Design review of a nanobody against a DUF1905 protein

The target is a bacterial DUF1905 domain-containing protein.

Target sequence: MIIVFEAKLWEWDARRADSWVFVSLPADASEDIRELSAEPRRGFGSVRVRVTIGATSWKTSIFPDGSREAYVLPLKRAVREAEGLGVGDTCTVTVELVDF

Starting nanobody, numbered sequentially rather than by an antibody scheme: QVQLQESGGGLVQPGGSLRLSCAASGFSKFRKRLSWVRQAPGEGREWVSSISPPDSFRYYADSVKGRFTIARDNVKNTLYLLMDSLKSDDTAVYYCARLKRPSKRTSSSWGQGTQVTVSS

Backbone model:
Amino acid sequence: MIIVFEAKLWEWDARRADSWVFVSLPADASEDIRELSAEPRRGFGSVRVRVTIGATSWKTSIFPDGSREAYVLPLKRAVREAEGLGVGDTCTVTVELVDF
Amino acid sequence: QVQLQESGGGLVQPGGSLRLSCAASGFSKFRKRLSWVRQAPGEGREWVSSISPPDSFRYYADSVKGRFTIARDNVKNTLYLLMDSLKSDDTAVYYCARLKRPSKRTSSSWGQGTQVTVSS
């Protein structure tokens, strides 16, 4: 299953100098991913994905946030620099579920 | 009561393109998830693509990756499926429907569908 969405880059405010940057998956997409993963999990909750933003594609994991309402995707500095993206920018994100 | 009418199917050669349309009559309800589902002769229904509010949020089956684009015109209450690089395996009757999940292929109502035939 392939999911295409627009998302805004946001910063983890607890990390001022070297803060992590994320995009959030839509809540409906996150619920669908949770249902596909309804089989017993080994207690971790992360989902392996292939991500494409612009010309950059890589494998990583998405994680439930503290509320469990959405998955979040960390964006490494190298990806942000390659695509010219900063906090507050909006980008089109393509997420492919690799284990389903 | 909402009625869904599919159109835009036809006979095309492999590598060809088509645009399918789905019009809703009886108001409303393009605020919900809308989906394209297809059924080849002798086969079960296969989910193809969905669009959910906001319209920036789209789903695709792996079988149509990079070839199909779903779109919605909320002014005309019309759902589209833009199909490029068509293959013989895409031959099916295409239906639009309201589905709760991509994995659910059951709807309370189905239109008559539109036939897409890809043959050399």

The structures and binding effects described here may be plausible, but all are computed rather than measured.

The first variant, Y59D+P102K, is far less likely to bind than the starting design, by the model. The binder's Tyr59, in CDR2, lies against target Ile3, Ala29 and Asp32, hydrogen bonding to Asp32 and the Ala29 backbone, while Pro102 in CDR3 rests on target Met1. The variant cannot be placed reliably. An aspartate facing Asp32 may be repelled, but either change could be responsible.

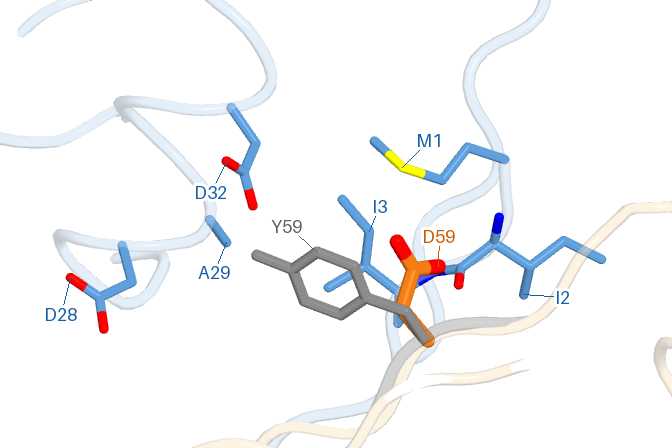
Y59D overlaid on the earlier pose near target Ile3, Ala29 and Asp32, with the old side chain gray, the new one orange and target residues blue. Here and below, any dashes link polar atoms that lie close in one sampled model; the text counts only contacts that most of the models share.

With R33L+S56H, predicted binding is greatly reduced. Arg33 in CDR1 forms a salt bridge with target Asp32, which leucine cannot make, whereas Ser56 in CDR2 only grazes target Val4 and Phe5. No dependable pose emerges, so losing the bridge is only a likely explanation.

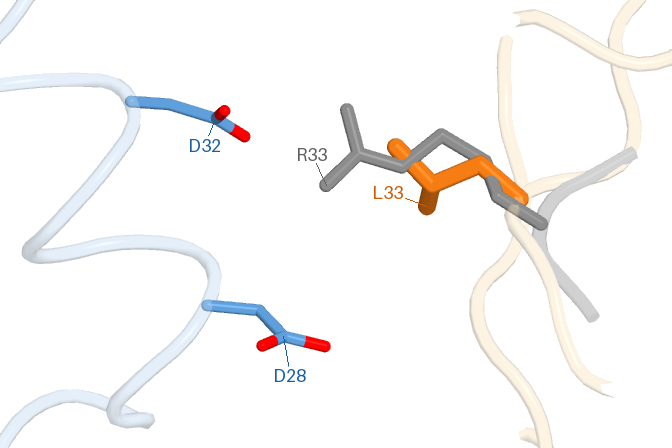
R33L overlaid on the earlier pose, beside target Asp28 and Asp32.

P53R+S56Y also sharply reduces predicted binding. Both original CDR2 residues are peripheral, with Pro53 just brushing target Asp28, and the variant's placement is uncertain. Such light contacts do not explain the loss, though added bulk or an altered loop shape might.

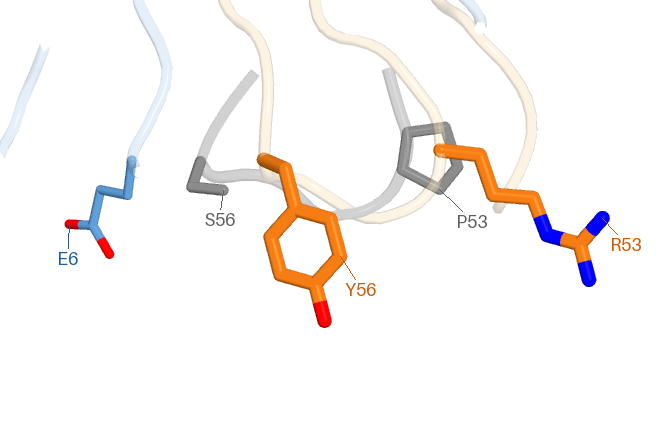
P53R+S56Y overlaid on the earlier pose, near target Glu6.

R58L leaves predicted binding essentially unchanged. Arg58 in CDR2 makes a backbone-to-backbone hydrogen bond with target Val4, and leucine keeps it, suggesting that the positive charge is dispensable. The starting design remains the best design so far.

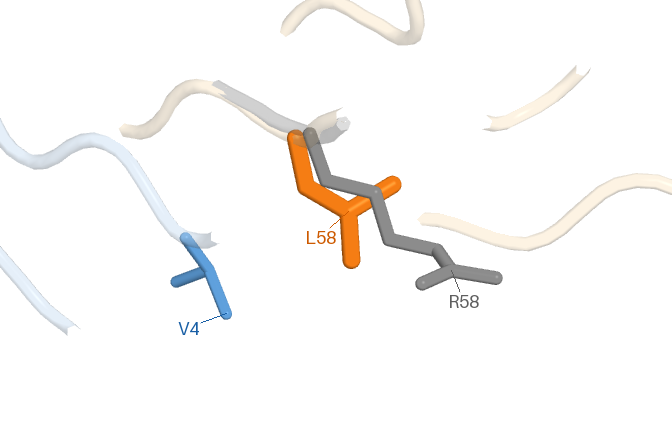
R58L beside target Val4.

R58N makes the nanobody less likely to bind, by the model. The backbone bond to target Val4 survives, so it does not account for the difference. Short, polar asparagine may suit this strand-like pairing beside a valine less well than arginine or leucine does.

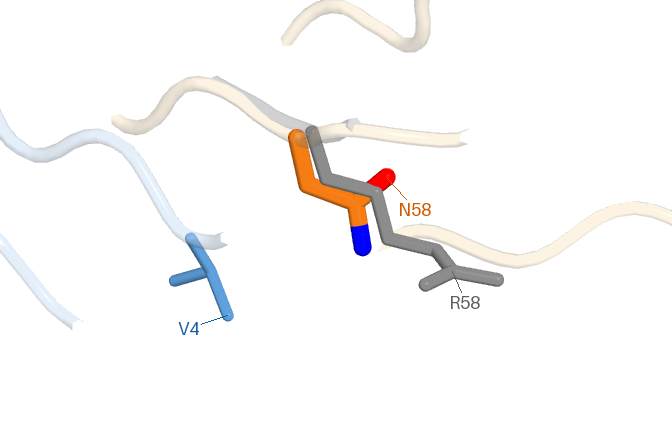
R58N beside target Val4.

Predicted binding falls steeply with F57R. Phe57 in CDR2 sits against target Pro26, Asp28 and Ala29, where a loop enters a helix, and with arginine the model finds no convincing complex. Despite the nearby aspartate, this spot appears to prefer a nonpolar side chain to a long, charged one.

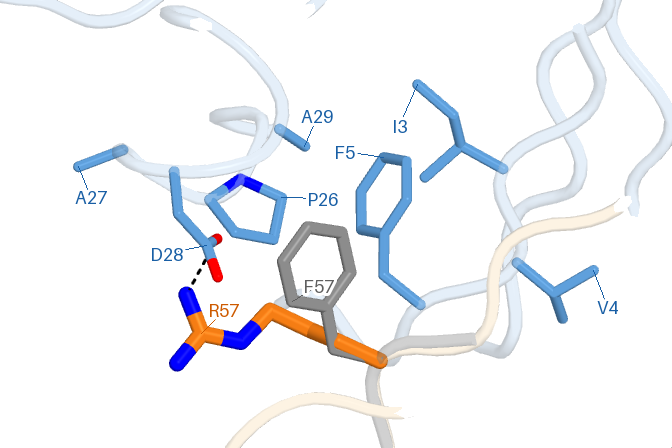
F57R near target Phe5, Pro26, Asp28 and Ala29.

For S56H alone, predicted binding is about the same. Serine skims target Val4 and Phe5, and histidine skims only Val4. This tolerance points to R33L as the damaging change in the earlier pair.

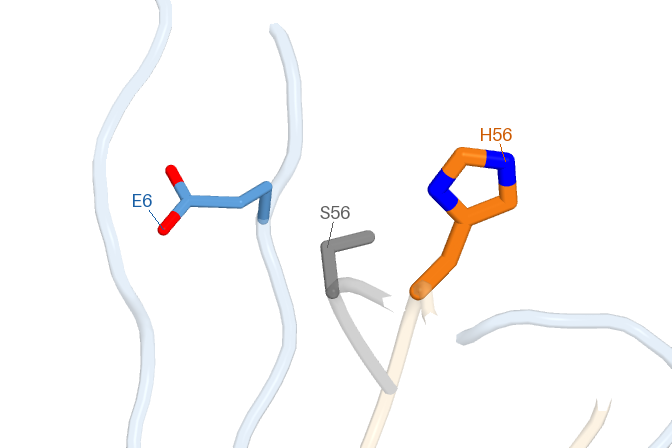
S56H near target Glu6.

R58F+R101Y is about as likely to bind as the starting design, by the model, and is not kept. The binder's Phe58 retains the backbone bond and adds packing against target Val4. In CDR3, Arg101 has a salt bridge with target Glu35, while Tyr101 instead leans on target Met1 and Asp32. Gains and losses may cancel, or both changes may matter little.

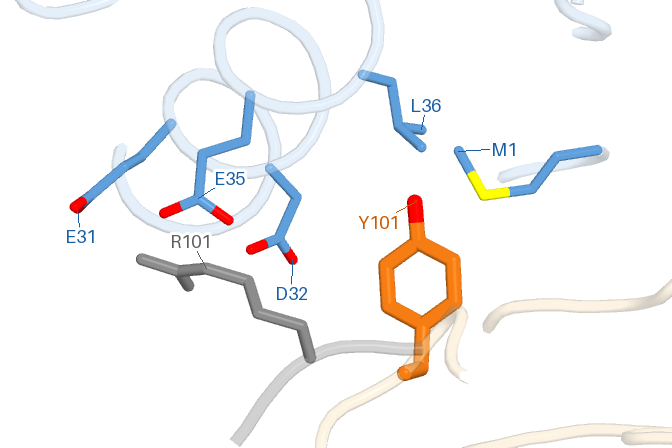
R101Y among target Met1, Asp32 and Glu35.

S56G+Y59R greatly reduces predicted binding. It removes the binder's tyrosine ring from target Ile3, Ala29 and Asp32, and leaves no trustworthy pose. Arginine could in principle pair with Asp32 but may fit poorly, while glycine may loosen CDR2. Their effects cannot be separated.

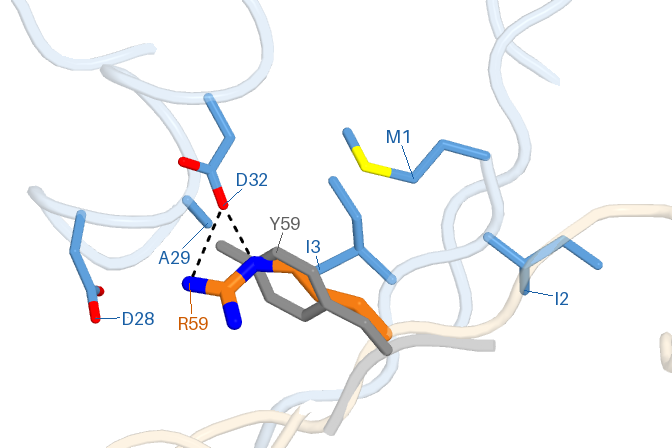
Y59R near target Ile3, Ala29 and Asp32.

By the model, F57K+R101T is much less likely to bind. The binder gives up both the ring against target Pro26 and the arginine paired with target Glu35, and no clear arrangement replaces them. The result echoes F57R, although the threonine may contribute.

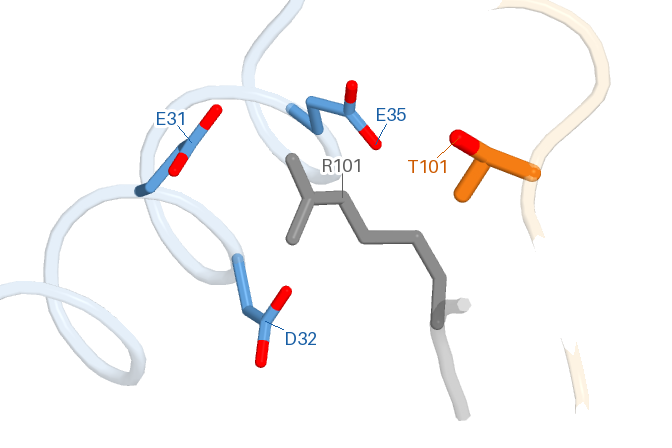
R101T overlaid on the earlier pose, near target Glu31, Asp32 and Glu35.

S56M+Y59W brings another large reduction in predicted binding, again without a reliable pose. Tryptophan keeps binder position 59 aromatic, but it is larger and lacks the hydroxyl that tyrosine can offer target Asp32. Aromatic character may therefore be insufficient, though the methionine is not tested alone.

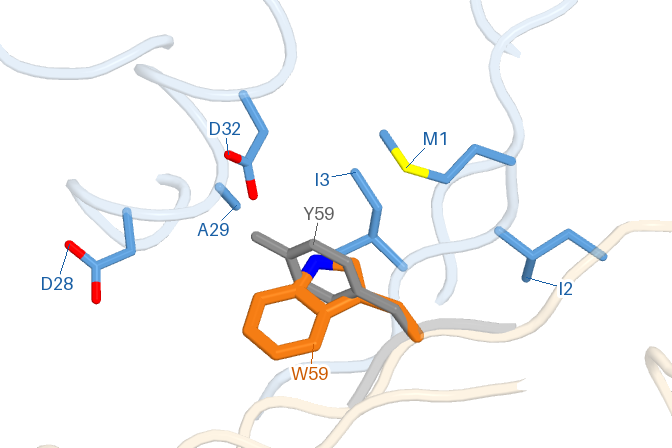
Y59W overlaid on the earlier pose, near target Ile3, Ala29 and Asp32.

With S103R+K104I, predicted binding is improved, and both changes are carried forward in the best design so far. Neither original CDR3 residue has a lasting contact with the target. Arg103 now reaches target Met1, while Ile104 still holds no stable contact. The added packing may help, as may a shift in the loop's preferred shape, but neither change can take the credit alone.

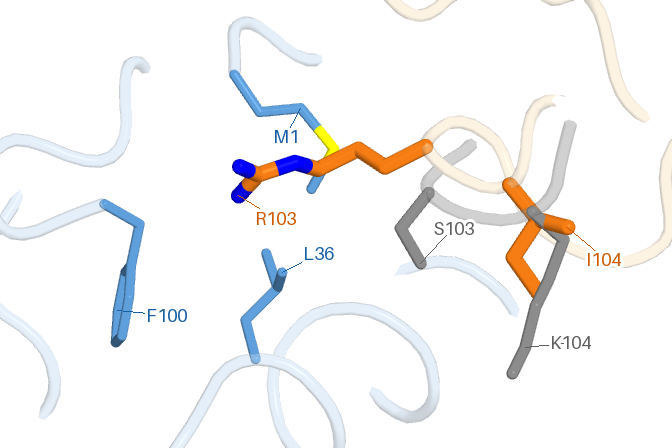
S103R+K104I near target Met1, Leu36 and Phe100.

Against this new design, P53I+R103K leaves predicted binding about the same and is not adopted. Binder position 53 loses its light touch on target Asp28, and position 103 leaves target Met1. The binder's Pro102 also comes off target Asp32, and its Asp55 approaches the like-charged target Asp28. These unfavorable-looking shifts do not explain the neutral result, which suggests that the Arg103 contact is dispensable.

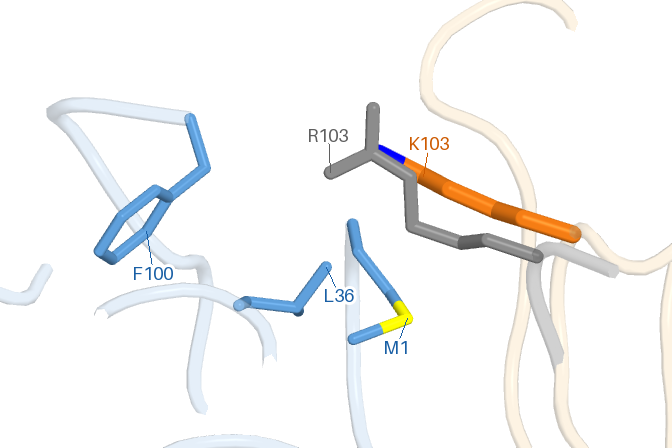
R103K near target Met1, Leu36 and Phe100.

Predicted binding is likewise little changed by R101P. In the best design so far, Arg101 forms salt bridges with target Glu31, Asp32 and Glu35, and proline keeps none of them. The binder's Pro102 gains contact with target Leu36, while its Tyr59 loses packing on target Ala29. The new contact may compensate, or the bridges may be worth little, as is common where water competes for charges. Arg101 stays.

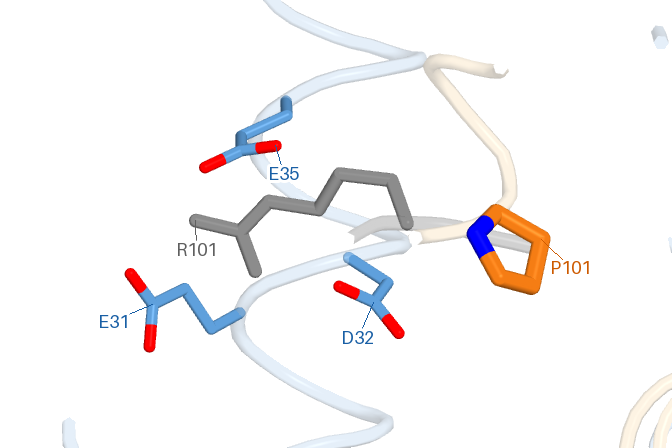
R101P beside target Glu31, Asp32 and Glu35.

Y59K makes binding far less likely, by the model. The binder's Tyr59 here nestles against target Met1, Ile3 and Ala29 and hydrogen bonds to Asp32. Lysine keeps the Ile3 contact and forms a salt bridge with Asp32, and the binder's Phe57 now also meets Ile3. This single change isolates position 59, and suggests that a complementary charge cannot replace the ring's broad packing.

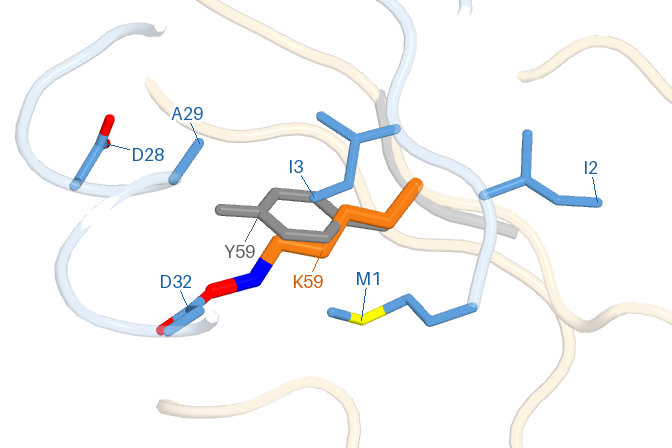
Y59K among target Met1, Ile3, Ala29 and Asp32.

R103G has no appreciable effect on predicted binding and is set aside. Glycine retains only a glancing contact with target Met1. The earlier gain from S103R+K104I thus seems not to require the arginine side chain, and may owe something to Ile104 or to loop conformation.

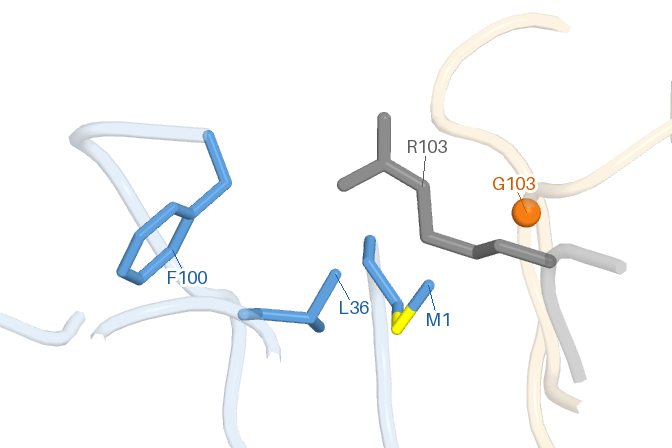
R103G near target Met1, Leu36 and Phe100.

With F57I, predicted binding is greatly improved, and the change is kept. The binder's Phe57 covers target Phe5, Pro26, Asp28 and Ala29, whereas isoleucine rests only on Pro26. Target Asp28, however, gains a salt bridge with the binder's Arg33 and hydrogen bonds with its Ser52 and Tyr59. The smaller side chain plausibly makes room for this polar network while staying nonpolar, unlike arginine or lysine.

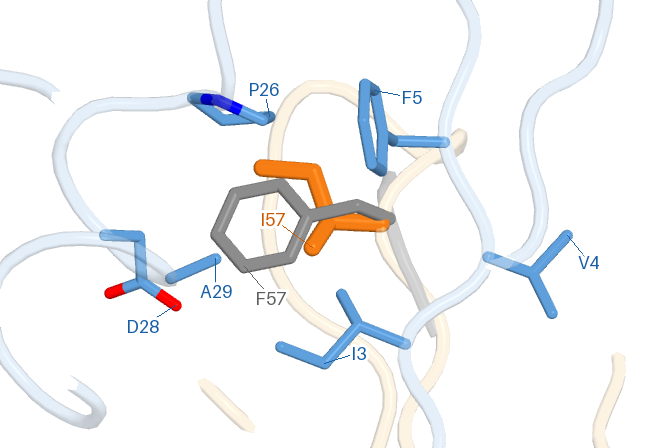
F57I near target Phe5, Pro26, Asp28 and Ala29.

The best design overall carries F57I+S103R+K104I. By the model, it is far more likely to bind than the starting nanobody, and its interface is confidently predicted.

Final sequence: QVQLQESGGGLVQPGGSLRLSCAASGFSKFRKRLSWVRQAPGEGREWVSSISPPDSIRYYADSVKGRFTIARDNVKNTLYLLMDSLKSDDTAVYYCARLKRPRIRTSSSWGQGTQVTVSS

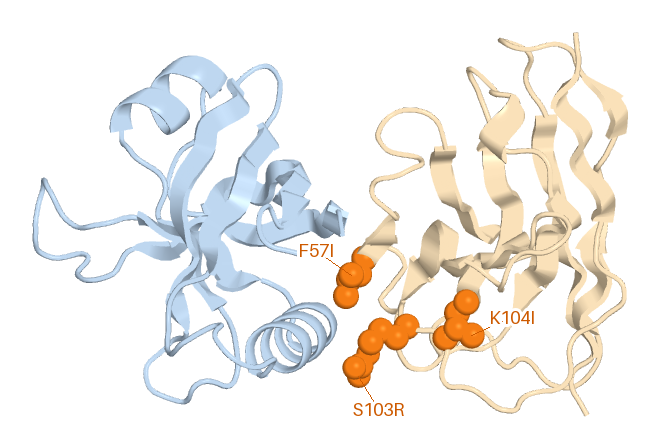
The whole final complex, with the target pale blue, the binder pale orange and the side chains changed by F57I+S103R+K104I as orange spheres.

The predictions favor a binder that pairs with the target's first strand and meets the neighboring acidic helix with hydrogen bond donors and positive charge. Along the strand, the backbones of binder Arg58 and Tyr60 bond to target Val4 and Ile2. Position 58 accepts arginine or leucine, and phenylalanine at least alongside R101Y, but does less well with asparagine. In the binder's framework, Trp47 and Asp62 contact target Met1 and Lys65 pairs with target Glu96, though no variant tests them.

The clearest predicted preferences lie around target Pro26, Asp28, Ala29 and Asp32. There the binder does best with tyrosine at 59 for both packing and hydrogen bonding, a compact hydrophobic residue such as isoleucine at 57, and probably arginine at 33 to engage the aspartates. Charged side chains at 57 or 59 are best avoided, however inviting the acidic surface looks. In CDR3, Arg103 and Ile104 are worth keeping as a pair, but positions 101 and 103 tolerate very different residues, so their contacts appear secondary to those of positions 33, 57 and 59.